# A nanobody against an ArsR family regulator

The starting design is a nanobody modelled against an ArsR family transcriptional regulator from Alphaproteobacteria. Every structure and binding outcome here comes from computational prediction, not measurement.

Target: MSFEDFLAADARLTILKELARQSDGRLNETLLTTVLDTFGYKRSREWVRTQLRKLEELGAVTLMQAGTVLIASITRAGMDHVERRSLLEGVAKPSPEA

Starting nanobody: EVQLVESGGGVVQPGRSLRLSCAASGFTISSYKMHWVRQAPGKGLEWIGNINPDGETNYNPSLKSLVTISRDDSTNTLYLQMNSLRAEDTAIYYCARRVDPRELPKGRFYWGKGTLVTVSS

Modelled complex:
């Protein structure tokens, strides 16, 4: 596992945790790009889309196109991962964190 | 000021074991997820594993049987135990802590300067 692969899995967890914090479980990709930048993932919009598509493939989010931006909504499977009820491969395990 | 200082590297023979240390200052090590990362000559960074504040460890699947991460909270020190060392384990070994959103410079890792491990006959 390269450090980049680790960072991608960690970024996917960050995305799920931020979606879980929203009352409607949703954020658009522009806001998620900003959130990830705050956590040290200074990456392109396209990189963020790649992470969102991977999360959709895992069943952790649903994606909707709104104009030129994606809106991500967390699913029950995504919530279960965040709350450690059932863990997804390819997403970092949640921790009590620092 | 956050500082991380790795030690314990050196030249070792294949098949031997080695324990690396990372002395942390400026923060309480048990309050943060701590990582070990290595870089072999001419290669990119490779994630070895981490330890969570609660003590749970996670490992790179390709290294899981060869390494153990631990920490001693009373000395504020992180450890990496490496077993059955091979020439391909020759690398600079770093410990790291993520800069969290409440800190500056945000979004990066605090890194040590690294400790060199050379596995050679």
């Amino acid at each position: 596992m390269s450090f980049e692969d680790f960072l991608a899995a960690d970024a996917r967890l960050t995305i799920l945790k931020e979606l879980a914090r929203q009352s409607d479980g949703r954020l658009n990709e522009t806001l998620l790009t900003t959130v990830l930048d705050t956590f040290g993932y200074k990456r392109s919009r396209e990189w963020v889309r790649t992470q969102l598509r991977k999360l959709e493939e895992l069943g952790a989010v649903t994606l909707m196109q709104a104009g030129t931006v994606l809106i991500a909504s967390i699913t029950r499977a995504g919530m279960d991962h965040v709350e450690r009820r059932s863990l997804l491969e390819g997403v970092a395990k949640p921790s009590p964190e620092a | 000021e956050v500082q991380l200082v790795e030690s314990g590297g050196g030249v070792v023979q294949p098949g031997r074991s080695l324990r690396l240390s990372c002395a942390a200052s400026g923060f309480t090590i048990s309050s943060y997820k701590m990582h070990w990362v290595r870089q072999a000559p001419g290669k990119g960074l490779e994630w070895i594993g981490n330890i969570n504040p609660d003590g749970e460890t996670n490992y790179n699947p390709s290294l899981k049987s060869l390494v153990t991460i631990s920490r001693d909270d009373s000395t504020n020190t992180l450890y990496l135990q490496m077993n059955s060392l091979r020439a391909e384990d020759t690398a600079i070994y770093y410990c790291a802590r993520r800069v969290d959103p409440r800190e500056l410079p945000k979004g990066r890792f605090y890194w040590g300067k690294g400790t060199l491990v050379t596995v050679s006959s």

Numbering runs sequentially along each chain. Nanobody framework residues V37, L45, W47 and W111 surround target F3. CDR2 lies along the target's C-terminal tail, while CDR3 meets target L7, D10 and the region around F39. Each variant is built from the best design so far, called the parent.

## The CDR loops

Problem: Binder K33 grazes target D10 and S95, and binder D54 rests on target P96. What do K33D and D54M do together?

Solution: Predicted affinity rises, and this variant becomes the parent. D33 brushes S95 and M54 lies against P96. Methionine plausibly suits the nonpolar proline ring, though this pair cannot separate the two swaps.

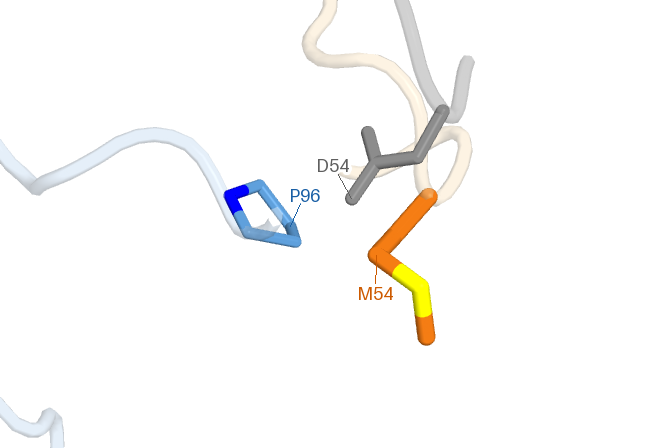
D54M beside target P96, with the old side chain gray, the new one orange and the target blue. Each close-up shows one of several predicted models, with close polar atoms joined by dashes; the text follows the consensus of the predictions, so the two can differ.

Problem: Binder D33 brushes target S95, while binder F109 packs against target F3 and L7. How does D33Y with F109L fare?

Solution: It is a far poorer predicted binder, so the parent stays. The complex cannot be modelled reliably, and either swap could be responsible.

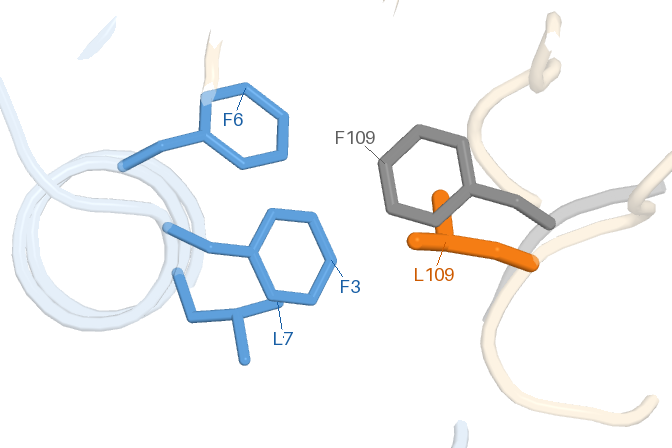
F109L with target F3, F6 and L7.

Problem: Binder R108 contacts target L7, G40 and Y41, hydrogen-bonds to the G40 backbone and sits near target R43. What follows from R108G?

Solution: The swap is computed to be favorable and is kept. G108 only skims target F39 and G40, but binder W47 and R98 gain hydrogen bonds to the backbones of target M1 and F39, respectively. Relieving repulsion between the arginines may outweigh the lost contacts.

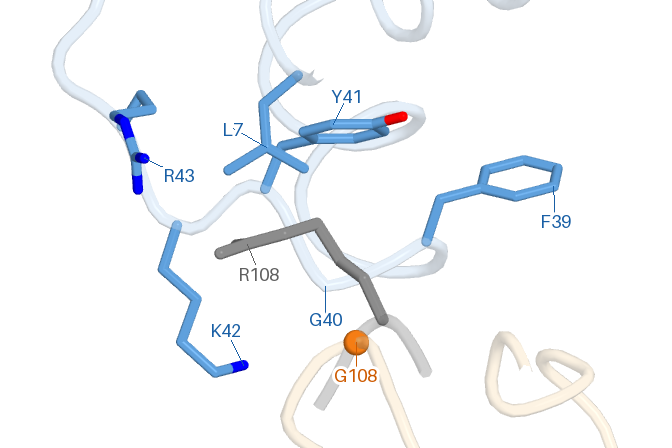
R108G near target L7, F39, G40, Y41 and R43.

## Around target D10, F39 and the tail

Problem: Binder R98 forms a salt bridge with target D10, hydrogen-bonds to target Y41 and the F39 backbone, and leans on Y41. What does R98P do?

Solution: Predicted affinity falls sharply, and R98 stays. P98 makes no lasting target contact. Proline cannot supply arginine's charge or hydrogen bonds, and may also distort the loop.

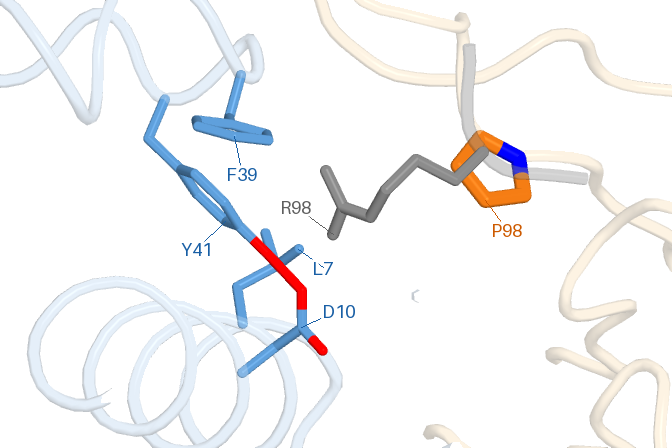
R98P with target L7, D10, F39 and Y41.

Problem: Binder M54 touches target P96, and binder R98 engages target D10, F39 and Y41. What about M54F with R98N?

Solution: This variant is far inferior by the score and is dropped. F54 still meets P96, whereas N98 has no stable partner on the target, suggesting that the missing arginine is the larger cost.

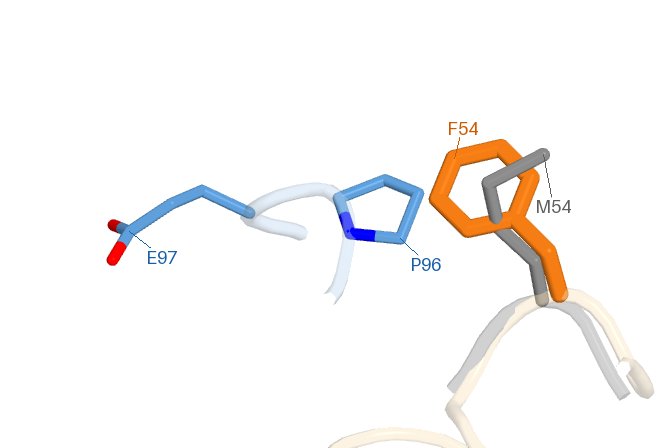
M54F beside target P96 and E97.

Problem: Binder E56 makes a salt bridge with target R84. How does E56D compare?

Solution: It is expected to be a weaker binder, so E56 remains. D56 loses the bridge and only grazes target P96. The charge is the same, but a side chain one carbon shorter probably cannot reach R84.

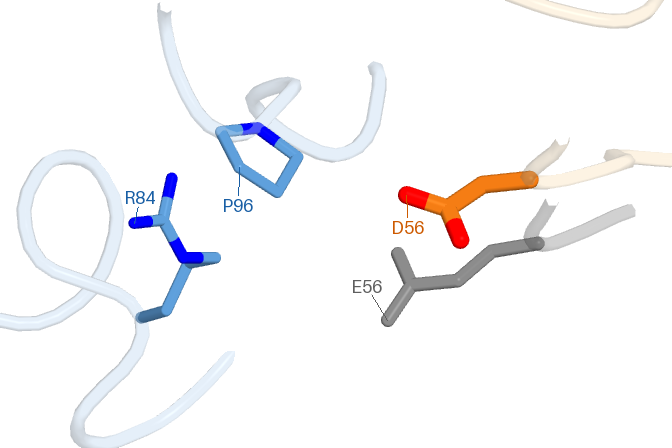
E56D with target R84 and P96.

Problem: Binder P101 sits against target F39. What is the effect of P101W?

Solution: The swap is computed to be unfavorable and is discarded. W101 also sits against F39, so the contacts do not explain the loss. Proline's rigidity may help shape CDR3.

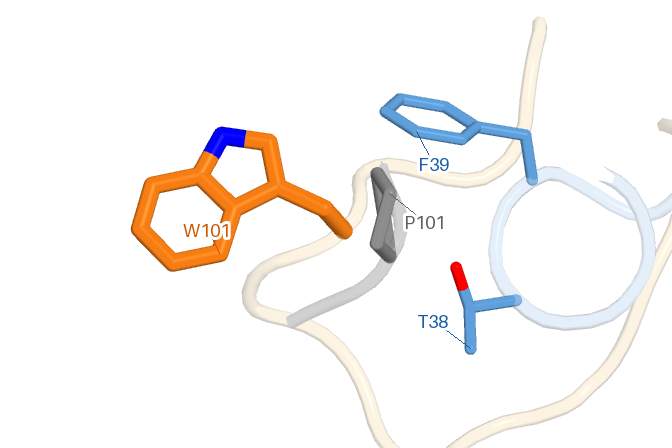
P101W beside target T38 and F39.

Problem: Binder N58 hydrogen-bonds to target K93, and binder R98 holds target D10, F39 and Y41. How do N58F and R98Y fare together?

Solution: Predicted affinity falls steeply, leaving the parent in place. No dependable binding arrangement emerges. Losing the D10 salt bridge is a likely cause, although N58F may contribute.

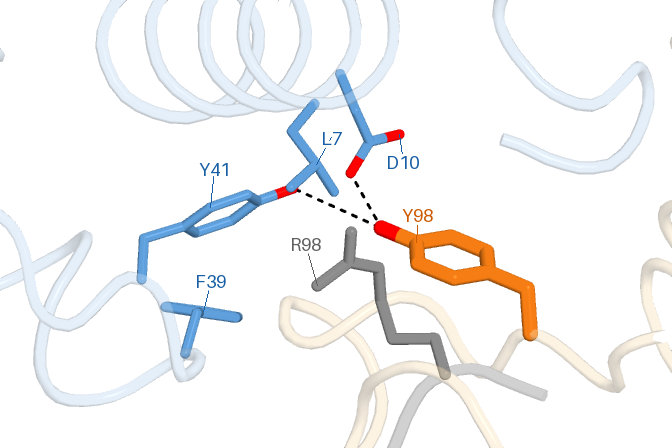
R98Y with target L7, D10, F39 and Y41.

Problem: Binder F109 lies against target F3 and L7. What does F109L do alone?

Solution: The variant is a much poorer predicted binder and is set aside. It has no reliable placement on the target, so this swap could by itself account for the earlier result with D33Y. Leucine is hydrophobic too, but probably cannot fill the aromatic ring's space.

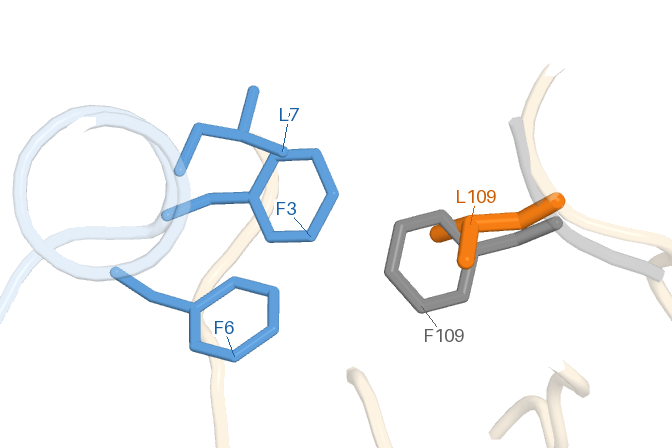
F109L beside target F3, F6 and L7.

Problem: Binder N58 hydrogen-bonds to target K93, and binder P101 touches target F39. What comes of N58Y with P101L?

Solution: The pair is inferior by the score and is not kept. Y58 packs against K93 without the hydrogen bond, L101 contacts target T38 and F39, and binder R98 loses its packing against target Y41. Either the lost bond or a shifted CDR3 could be the cost.

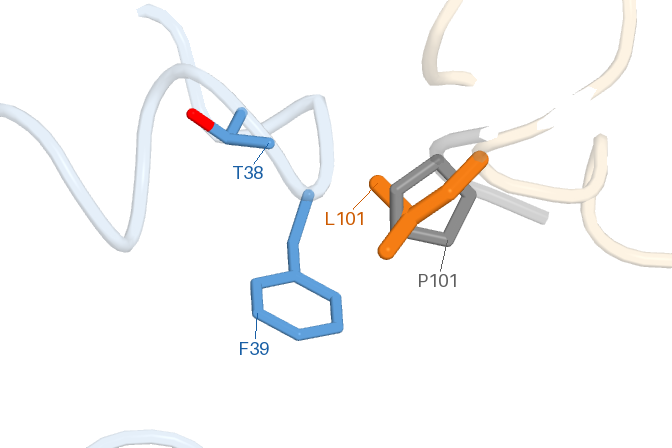
P101L with target T38 and F39.

Problem: Binder M54 rests on target P96. What happens when M54D restores the starting residue?

Solution: Predicted affinity falls, so M54 stays. D54 still touches P96, and binder E56 even gains a salt bridge with target K93. This isolates a benefit of methionine, perhaps because a charged group is costly to bury against proline.

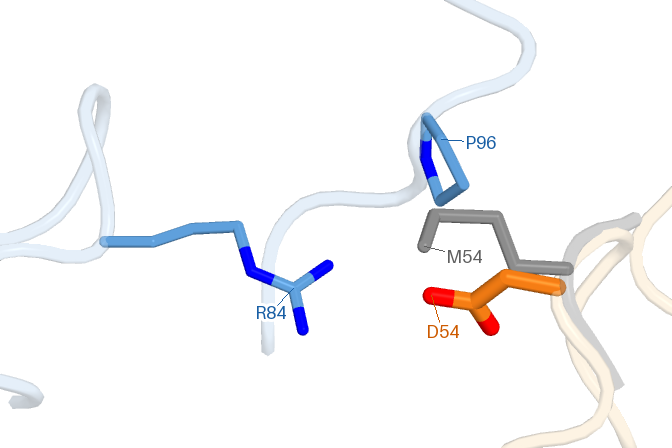
M54D with target R84 and P96.

Problem: Binder R98 links target D10, F39 and Y41. How does R98N fare by itself?

Solution: It is expected to be a far weaker binder, and the parent stands. The nanobody's placement becomes uncertain. Asparagine can hydrogen-bond, but being short and neutral it presumably cannot replace the salt bridge.

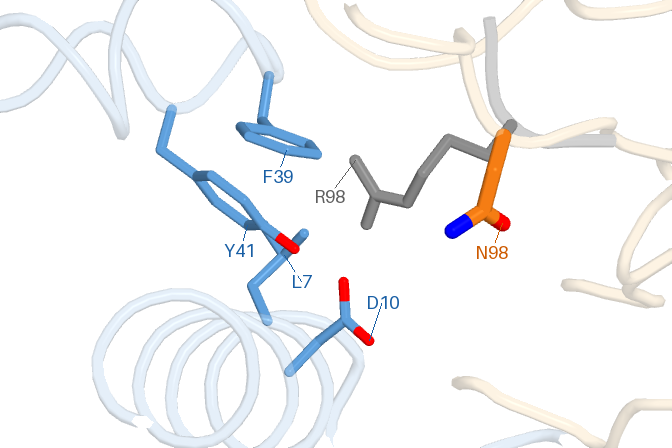
R98N with target L7, D10, F39 and Y41.

Problem: Binder P101 contacts target F39. What does P101M bring?

Solution: The variant is a poorer predicted binder, and P101 is retained. M101 keeps the contact, and binder G108 gains a backbone hydrogen bond with F39. These contacts leave the decline unexplained, again suggesting a role for proline in loop shape.

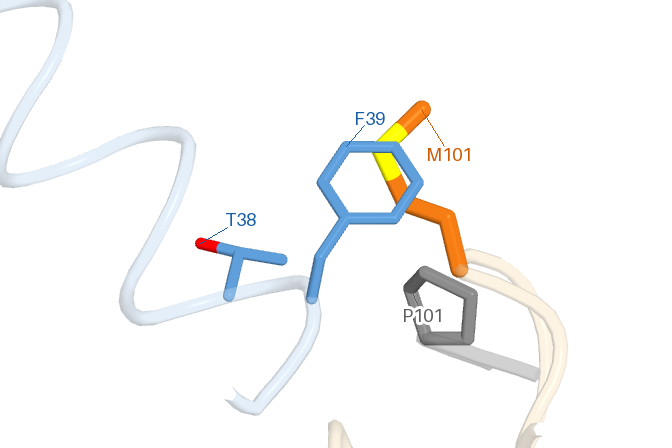
P101M beside target T38 and F39.

## Around target S95 and P96

Problem: In the current parent, binder D33 hydrogen-bonds to target S95, and binder M54 meets target P96. What results from D33H with M54D?

Solution: The pair is computed to be unfavorable and is dropped. H33 has no persistent target contact, and D54 sits near target E97, which may repel it. M54D is already unfavorable alone, so histidine's share is unclear.

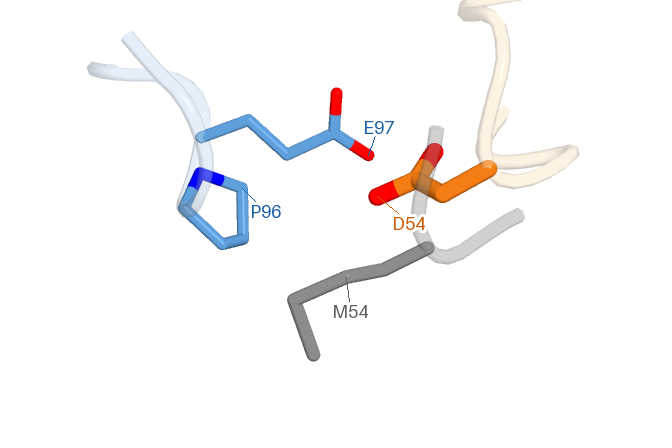
M54D near target P96 and E97.

Problem: Binder N52 lightly touches target S95 and P96. How does N52F compare?

Solution: It is superior by the score and becomes the parent. F52 lies along target K93, P94, S95 and P96, and binder E56 gains contact with P96. Binder D33 and R98 lose their hydrogen bonds to target S95 and F39, respectively, and binder M54 leaves P96. The ring's broad packing apparently outweighs these losses.

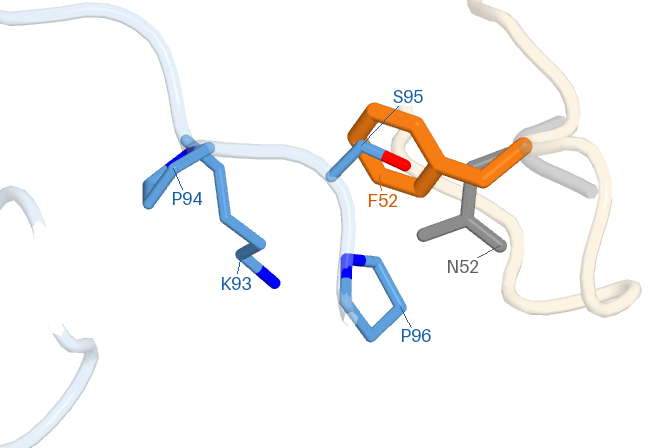
N52F with target K93, P94, S95 and P96.

Problem: Binder F52 covers target K93 through P96, and binder R98 pairs with target D10. What do F52T and R98H do together?

Solution: Predicted affinity falls greatly, and neither swap is kept. No trustworthy complex emerges. Threonine offers less packing surface and histidine is mostly neutral, so both may contribute.

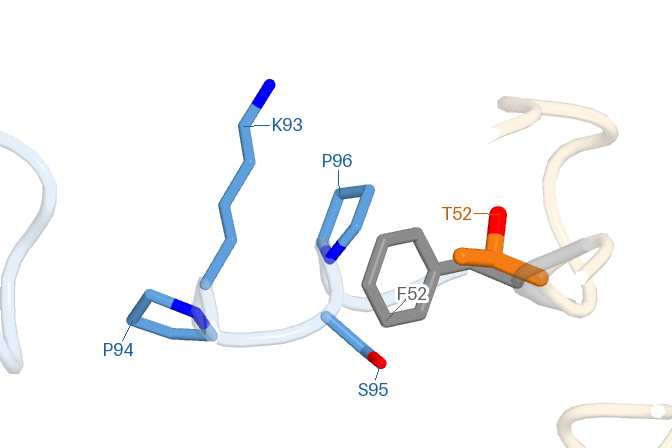
F52T with target K93, P94, S95 and P96.

## The whole interface

The best design carries K33D, N52F, D54M and R108G. It is a far better predicted binder than the start, and its interface is modelled with confidence.

Final nanobody: EVQLVESGGGVVQPGRSLRLSCAASGFTISSYDMHWVRQAPGKGLEWIGNIFPMGETNYNPSLKSLVTISRDDSTNTLYLQMNSLRAEDTAIYYCARRVDPRELPKGGFYWGKGTLVTVSS

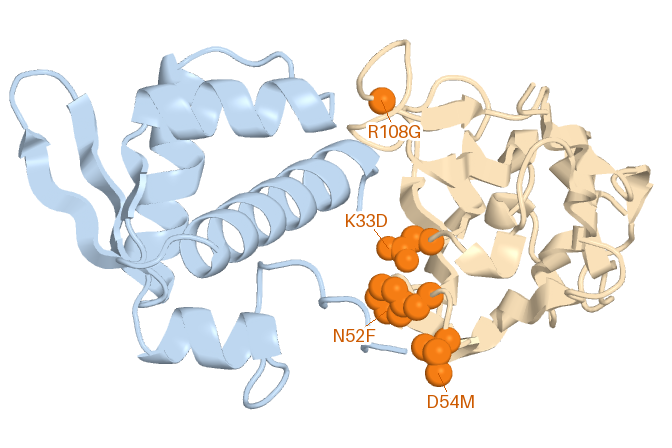
The final complex, with the target pale blue, the binder pale orange and side chains that differ from the start as orange spheres.

The predictions favor a hydrophobic cradle for target F3, F6 and L7, built from binder F109 and nearby V37, L45, W47 and W111. Those framework positions go untested, but at 109 the aromatic ring is strongly preferred to leucine. They also favor long, oppositely charged partners: binder R98 for target D10, and binder E56 for target R84 and K93.

Along the target's tail, they favor nonpolar surface, with binder F52 on K93 through P96 and binder M54, which ends up against target A98. Binder D33 is carried along without a separately demonstrated benefit. In CDR3, they favor proline at 101 and glycine over arginine at 108, near target R43. By these predictions, the swaps to avoid are those that replace R98, shrink F109, shorten E56, enlarge P101 or return aspartate to position 54.